Side-chain swaps in a nanobody against an anti-sigma factor antagonist

Our target is an anti-sigma factor antagonist from unclassified Candidatus Omnitrophota: MKIRQSDINGIKVLDVEGDVNMDNSQELRAVLKQLVKDGVKKLLVDLSGSNYIDSSCLATFIEMRKKMNEIDGNIYISSVSGKVKGIFEVSKVDTLFKIFSSKKEALEQI

Our starting nanobody, numbered sequentially along its chain, is this: EVQLVESGGGLVQAGGSLRLSCVASGINVGNSLLAWYRQPPGNERDWVATILGEYTLYADSVKGRFTVSRDNAKNTLYLQMNSLEPEDTATYYCWDLDSEIWGQGTLVTVSS

Co-folded model of the target and the binder:
Amino acid sequence: MKIRQSDINGIKVLDVEGDVNMDNSQELRAVLKQLVKDGVKKLLVDLSGSNYIDSSCLATFIEMRKKMNEIDGNIYISSVSGKVKGIFEVSKVDTLFKIFSSKKEALEQI
Amino acid sequence: EVQLVESGGGLVQAGGSLRLSCVASGINVGNSLLAWYRQPPGNERDWVATILGEYTLYADSVKGRFTVSRDNAKNTLYLQMNSLEPEDTATYYCWDLDSEIWGQGTLVTVSS
């Protein structure tokens, strides 16, 4: 798994490449926790480079949603497709997040 | 190998309560995304509730009546069903996201 960070129009963007599972979700969790410590209030996680996530990834997103809300920030998700989209939908975790079809759409609306 | 075994189903009068159990092996219920589904006779499986960590979600049809919980020491998922209605009659299944394994189900019949 590779994570790339950028700042676009006041939005912190994380581009996640590769699958996110129990073996590597701690790396993603560490990055997200640091962003909360840094006071990031608008966070977009783009999953276009990811073909699979598991419950450890979903748990990380839910934890970060709670932490972002505590600092009056928001975490957004973009570009879920294929199996990743199915995982969000069958778990019903998709009901907790604003999910955009693409990074571009997300950046236009945040 | 992941296995999920439901129990606690039975016949109950409308307005009554039941507590279902799902005993897991091969996963840790404390770290898993687990769900309850139900299949009414002659119908498709419908989602009932999801639990992941301290987070819980419920279908609108069961909110306020059903509570999902777990006991990590027993590696067991529970569904407490109160104020049961005849429409709650179904085979209830537990499901694990990561393994995609279903239990064999436990039948709940609610009589009017």

Every structure and binding outcome here comes from computation, not measurement.

We begin in the binder's CDR1 with S32→D, where the serine only grazes the target's S55. Given this swap, the mutant is expected to surpass the starting design in binding. The aspartate also just grazes S55, but the binder's L33 gains a backbone hydrogen bond to it, while L97 loses contact with it. The benefit may be indirect, through how the loop sits. We carry D32 forward.

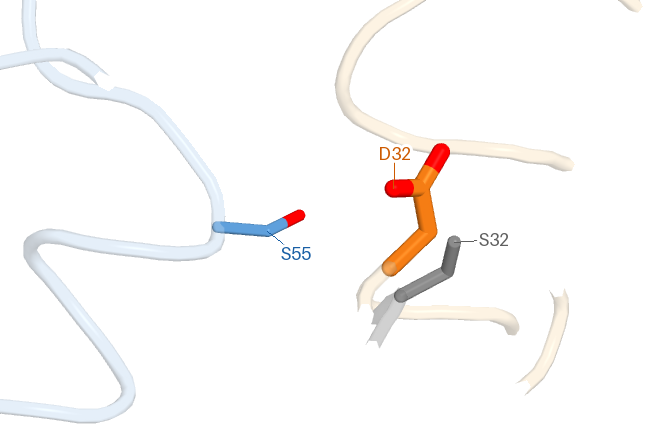
S32→D beside the target's S55, with the old side chain gray, the new one orange and target residues blue. Each close-up shows one of several predicted models, with close polar atoms joined by dashes; the text counts only contacts that most of the models share.

In CDR3, L97→Y replaces a leucine resting against the target's I87. This swap is expected to lower affinity. The tyrosine keeps that contact, reaches the target's I53, D54, S55 and L58, and hydrogen-bonds to the I53 backbone. More contact need not mean a better fit: the rigid ring may suit this space poorly.

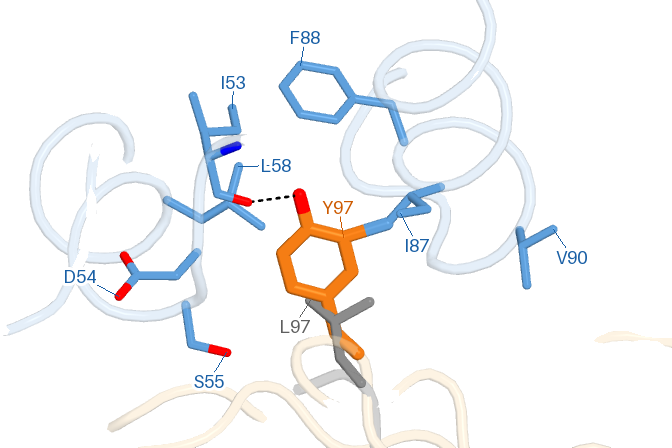
L97→Y with the target's I53, D54, S55, L58 and I87.

Now take L52→K in CDR2, where the leucine lies against the target's L58 and A59. In this model, the swap leaves the binder far worse at binding. No reliable pose emerges, plausibly because a charge is costly to bury against nonpolar side chains.

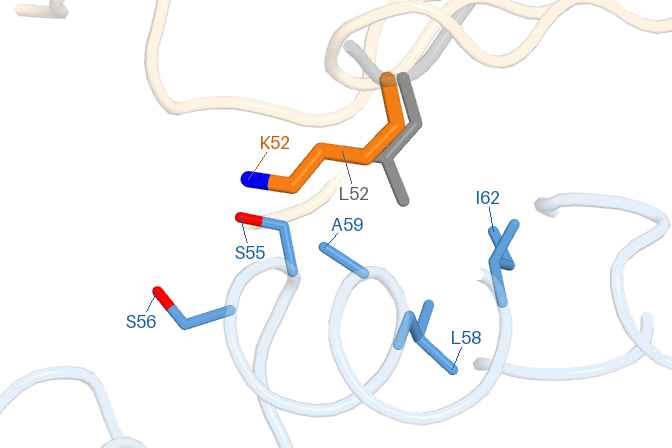
L52→K with the target's S55, L58, A59 and I62.

Back in CDR1, we try L33→F. This leucine touches the target's S91, and its backbone hydrogen-bonds to S55. The mutant is expected to fall far short of the best design so far in binding. The complex is too uncertain to read, but a broad ring may not fit where leucine does.

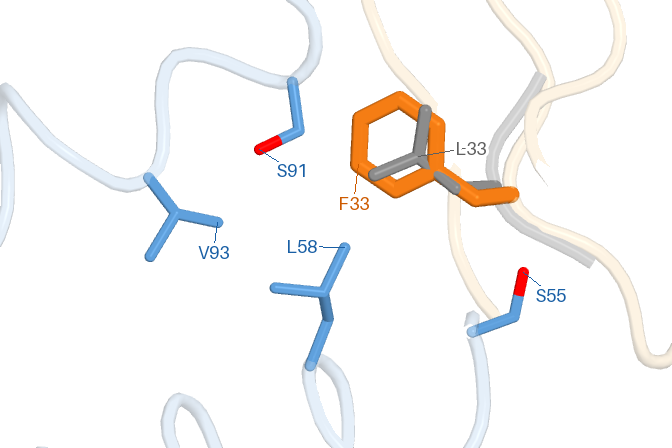
L33→F with the target's S55, L58, S91 and V93.

L97→M revisits the CDR3 leucine beside the target's I87. The swap is expected to leave affinity essentially intact. Methionine holds on to I87 and extends to the target's D54, S55 and L58. Its flexible, nonpolar chain probably adapts where tyrosine cannot. With no clear gain, we keep leucine.

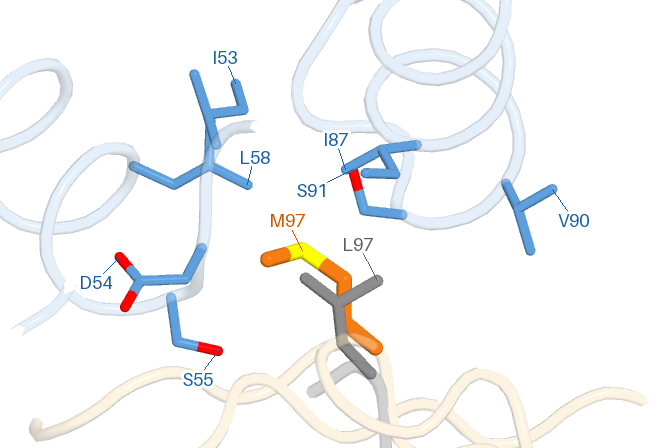
L97→M with the target's D54, S55, L58 and I87.

Next door is D98→S. The binder's aspartate sits against the target's S55 and hydrogen-bonds to its side chain and backbone, despite the nearby negative charge of the target's D54. In this model, the swap makes binding much worse. Serine merely brushes the target's Y52, although the binder's D32 and L97 pick up contacts with S55. The aspartate's hydrogen bonds seem to outweigh any repulsion.

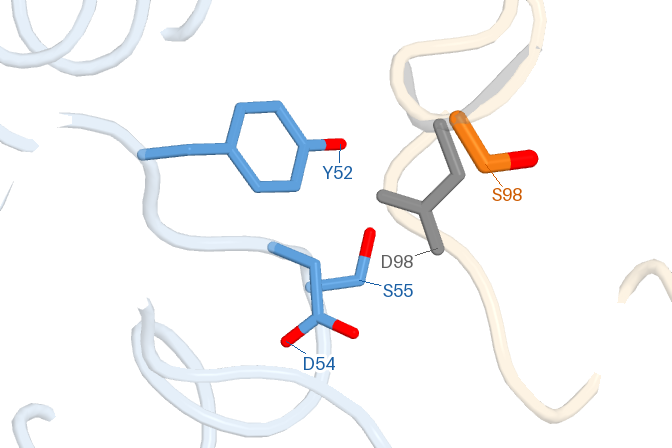
D98→S with the target's Y52, D54 and S55.

With L33→H we return to the CDR1 leucine that meets the target's S55 and S91. The mutant is expected to bind far less well than the best design so far. It yields no dependable pose. Histidine is more polar than phenylalanine, but both are flat rings, so shape may be their shared problem.

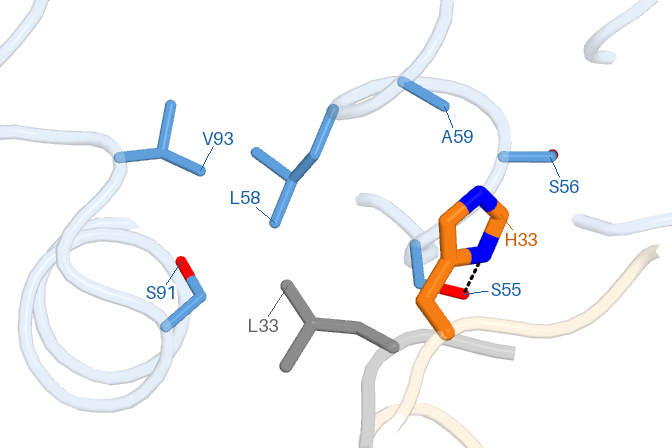
L33→H with the target's S55, L58, S91 and V93.

L97→I exchanges the leucine against the target's I87 for its isomer. This is expected to reduce affinity. Isoleucine still touches I87, so the contacts do not explain the drop. Branching next to the backbone may be awkward here, something leucine and methionine both avoid.

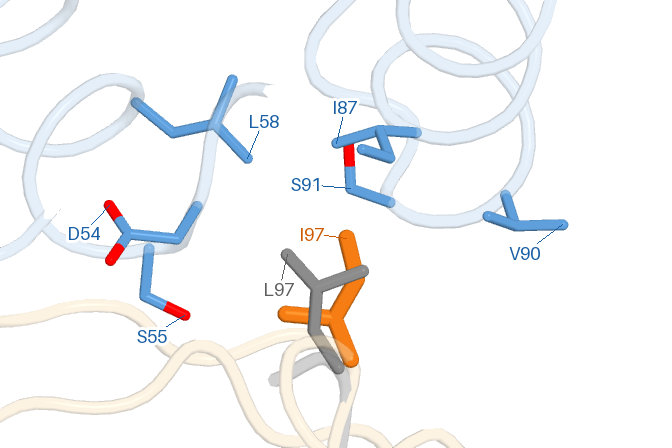
L97→I with the target's L58, I87, V90 and S91.

In CDR2, L52→F puts an aromatic ring in place of the leucine on the target's L58 and A59. In this model, the binder becomes far worse at binding. The ring keeps A59 and reaches the target's I62 and V93, but gives up L58. Being nonpolar is apparently not enough; size and shape seem to matter too.

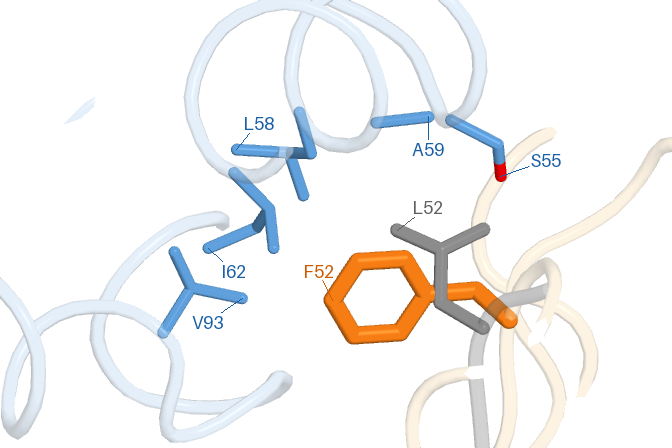
L52→F with the target's L58, A59, I62 and V93.

Consider D98→L, at the CDR3 aspartate that hydrogen-bonds to the target's S55. Given this swap, binding is expected to fall well below that of the best design so far. The model finds no convincing pose. Leucine's side chain cannot hydrogen-bond and serine's seems too short, so both results suggest a need for aspartate's reach and polarity.

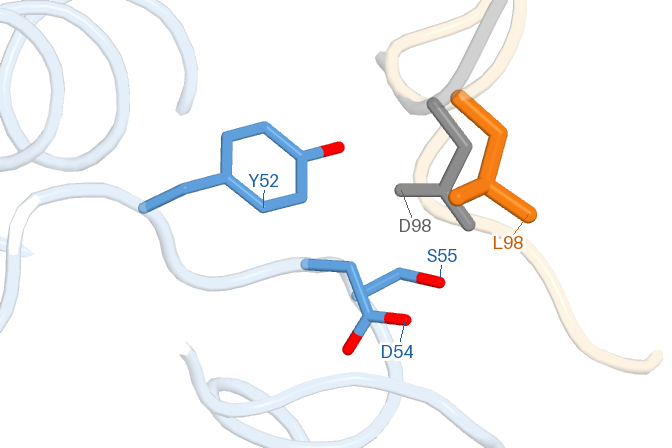
D98→L with the target's Y52, D54 and S55.

T50→I changes a CDR2 threonine that hydrogen-bonds to the backbone of the target's S91. The swap is expected to raise affinity. Isoleucine nestles against the target's S91 and K92. The binder's Y55 now hydrogen-bonds to the S91 backbone and touches V93, and its N31 reaches the target's M22, while its Y37 loses a hydrogen bond to the target's V90 backbone. Added packing probably pays off because tyrosine takes over the threonine's polar partner. We keep I50 alongside D32.

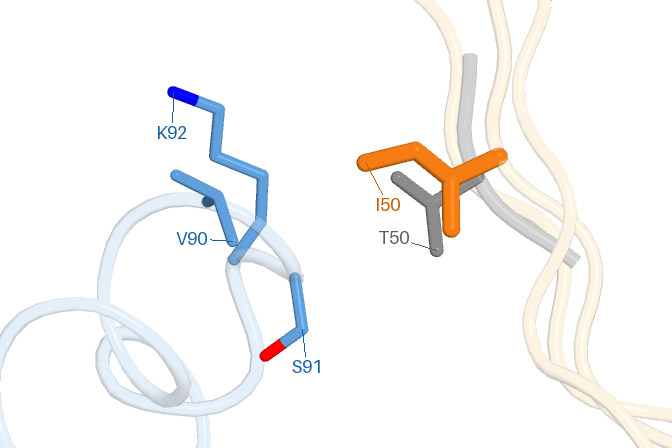
T50→I with the target's V90, S91 and K92.

That brings us to Y55→K. Besides bonding to the target's S91 backbone, this CDR2 tyrosine lies across its I62, V93 and L96. In this model, the swap leaves the binder much poorer at binding. No pose can be trusted. Lysine is likely a poor substitute for a ring that covers a hydrophobic patch while offering a hydroxyl at its edge.

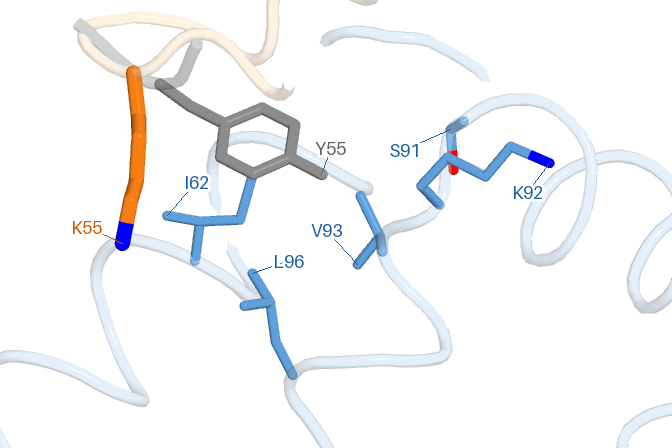
Y55→K, laid onto the earlier design's pose, with the target's I62, S91, V93 and L96.

Further along CDR2, L57→K replaces a leucine leaning on the target's K92. The mutant is expected to outdo the best design so far in binding. The new lysine leans on K92 too, so the contacts offer no explanation. Perhaps the two hydrocarbon stems pack together while the charged tips stay apart in water. K57 joins D32 and I50.

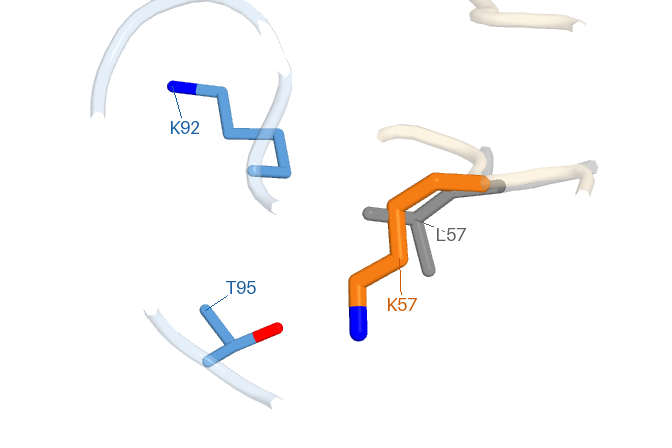
L57→K with the target's K92 and T95.

In CDR3, E100→H replaces a glutamate that forms a salt bridge with the target's K83. Affinity is expected to remain about the same. Histidine only skims the target's Y52, the bridge is gone, and the binder's L97 loses contact with the target's I87. The bridge may contribute little, as is common for exposed charge pairs. We stay with glutamate.

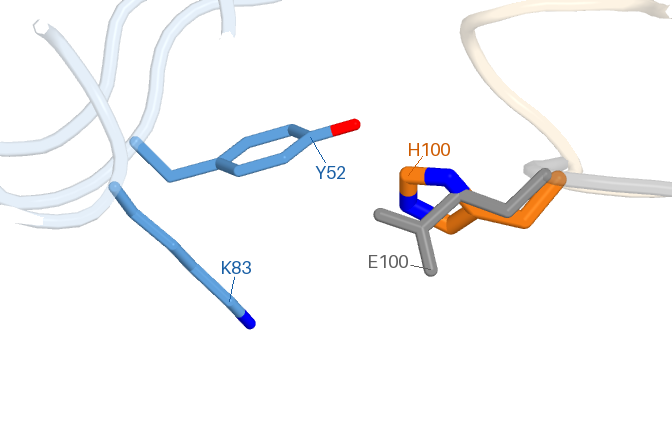
E100→H with the target's Y52 and K83.

L52→P takes us back to the CDR2 leucine on the target's L58 and A59. In this model, binding becomes far weaker. We get no credible pose. Proline lacks leucine's reach and constrains the backbone, and either could upset the fit.

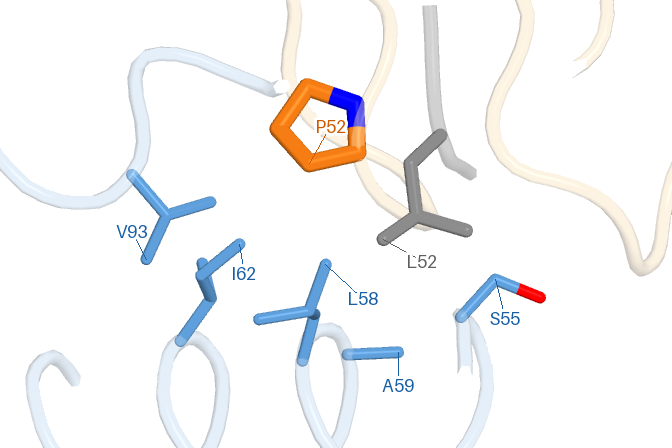
L52→P with the target's L58, A59, I62 and V93.

Nearby, E54→D shortens a CDR2 side chain that has no consistent contact with the target. The mutant is expected to roughly equal the best design so far in binding. Aspartate finds no lasting partner either, and the binder's L97 slips off the target's I87. Keeping the charge at an unengaged position probably changes little, and E54 stays.

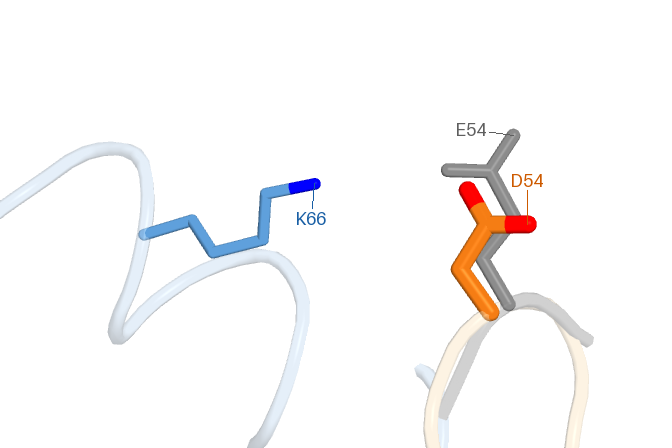
E54→D with the target's K66.

Now L52→I moves the branch point of the leucine touching the target's L58 and A59. This is expected to lower affinity sharply. Isoleucine keeps both contacts and adds the target's S55. However, the binder's I50 loses the target's S91, and its Y55 loses hydrogen bonds to the S91 and K92 backbone. Leucine's exact shape may be what keeps CDR2 seated, which would fit the lysine, phenylalanine and proline results too.

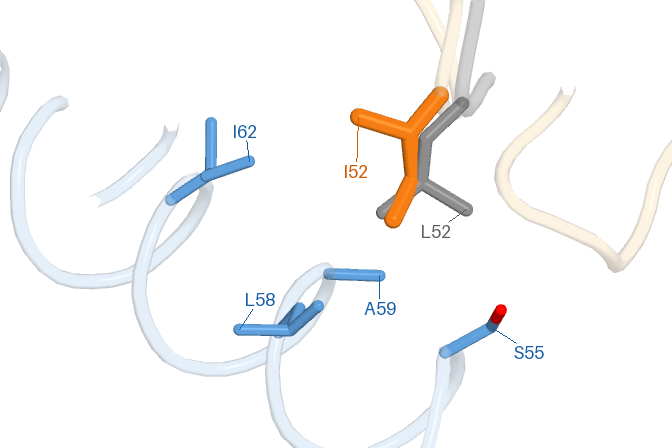
L52→I with the target's S55, L58, A59 and I62.

In CDR1, L33→K replaces the leucine that contacts the target's S55 and S91. In this model, the binder is left far worse at binding. No clear pose forms. Together with phenylalanine and histidine, this suggests a snug site that accommodates neither a ring nor a long, charged chain.

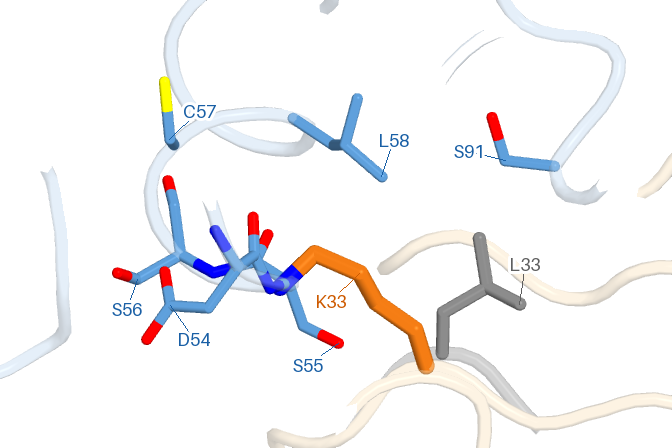
L33→K, laid onto the earlier design's pose, with the target's D54, S55, L58 and S91.

The overall best design carries S32→D + T50→I + L57→K. It has a confidently modelled interface and is predicted to bind far better than the starting nanobody.

Here is its sequence: EVQLVESGGGLVQAGGSLRLSCVASGINVGNDLLAWYRQPPGNERDWVAIILGEYTKYADSVKGRFTVSRDNAKNTLYLQMNSLEPEDTATYYCWDLDSEIWGQGTLVTVSS

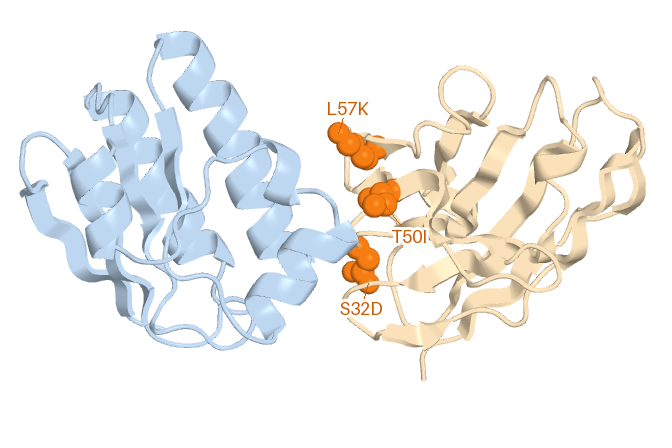
The final complex, with the target pale blue, the binder pale orange and the changed side chains as orange spheres.

So what does this target want from a binder? The predictions favor closely fitted nonpolar side chains on its helices, with hydrogen bonds at S55 and along the backbone of S91 and K92. On the binder, that means leucine at 52 against the target's L58 and A59, leucine at 33 against S91, and tyrosine at 55 over I62, V93 and L96. Aspartate at 98 supplies hydrogen bonds to the target's S55, even with a like charge nearby.

Around that core, the predictions favor isoleucine at binder position 50 and lysine at 57, both against the target's K92, and aspartate at 32. Position 97, by the target's I87, takes leucine or methionine. The binder's W47 and W95 touch the target's K92 and V90, respectively, but were never varied. Position 54 accepts either acid, and the salt bridge from 100 appears dispensable.

The predictions argue against lysine at binder positions 33, 52 and 55, aromatic rings at 33, 52 and 97, proline at 52, and giving up the aspartate at 98. Even isoleucine for leucine is disfavored at 52 and 97, where the shape of a side chain seems to matter more than how much of the target it touches.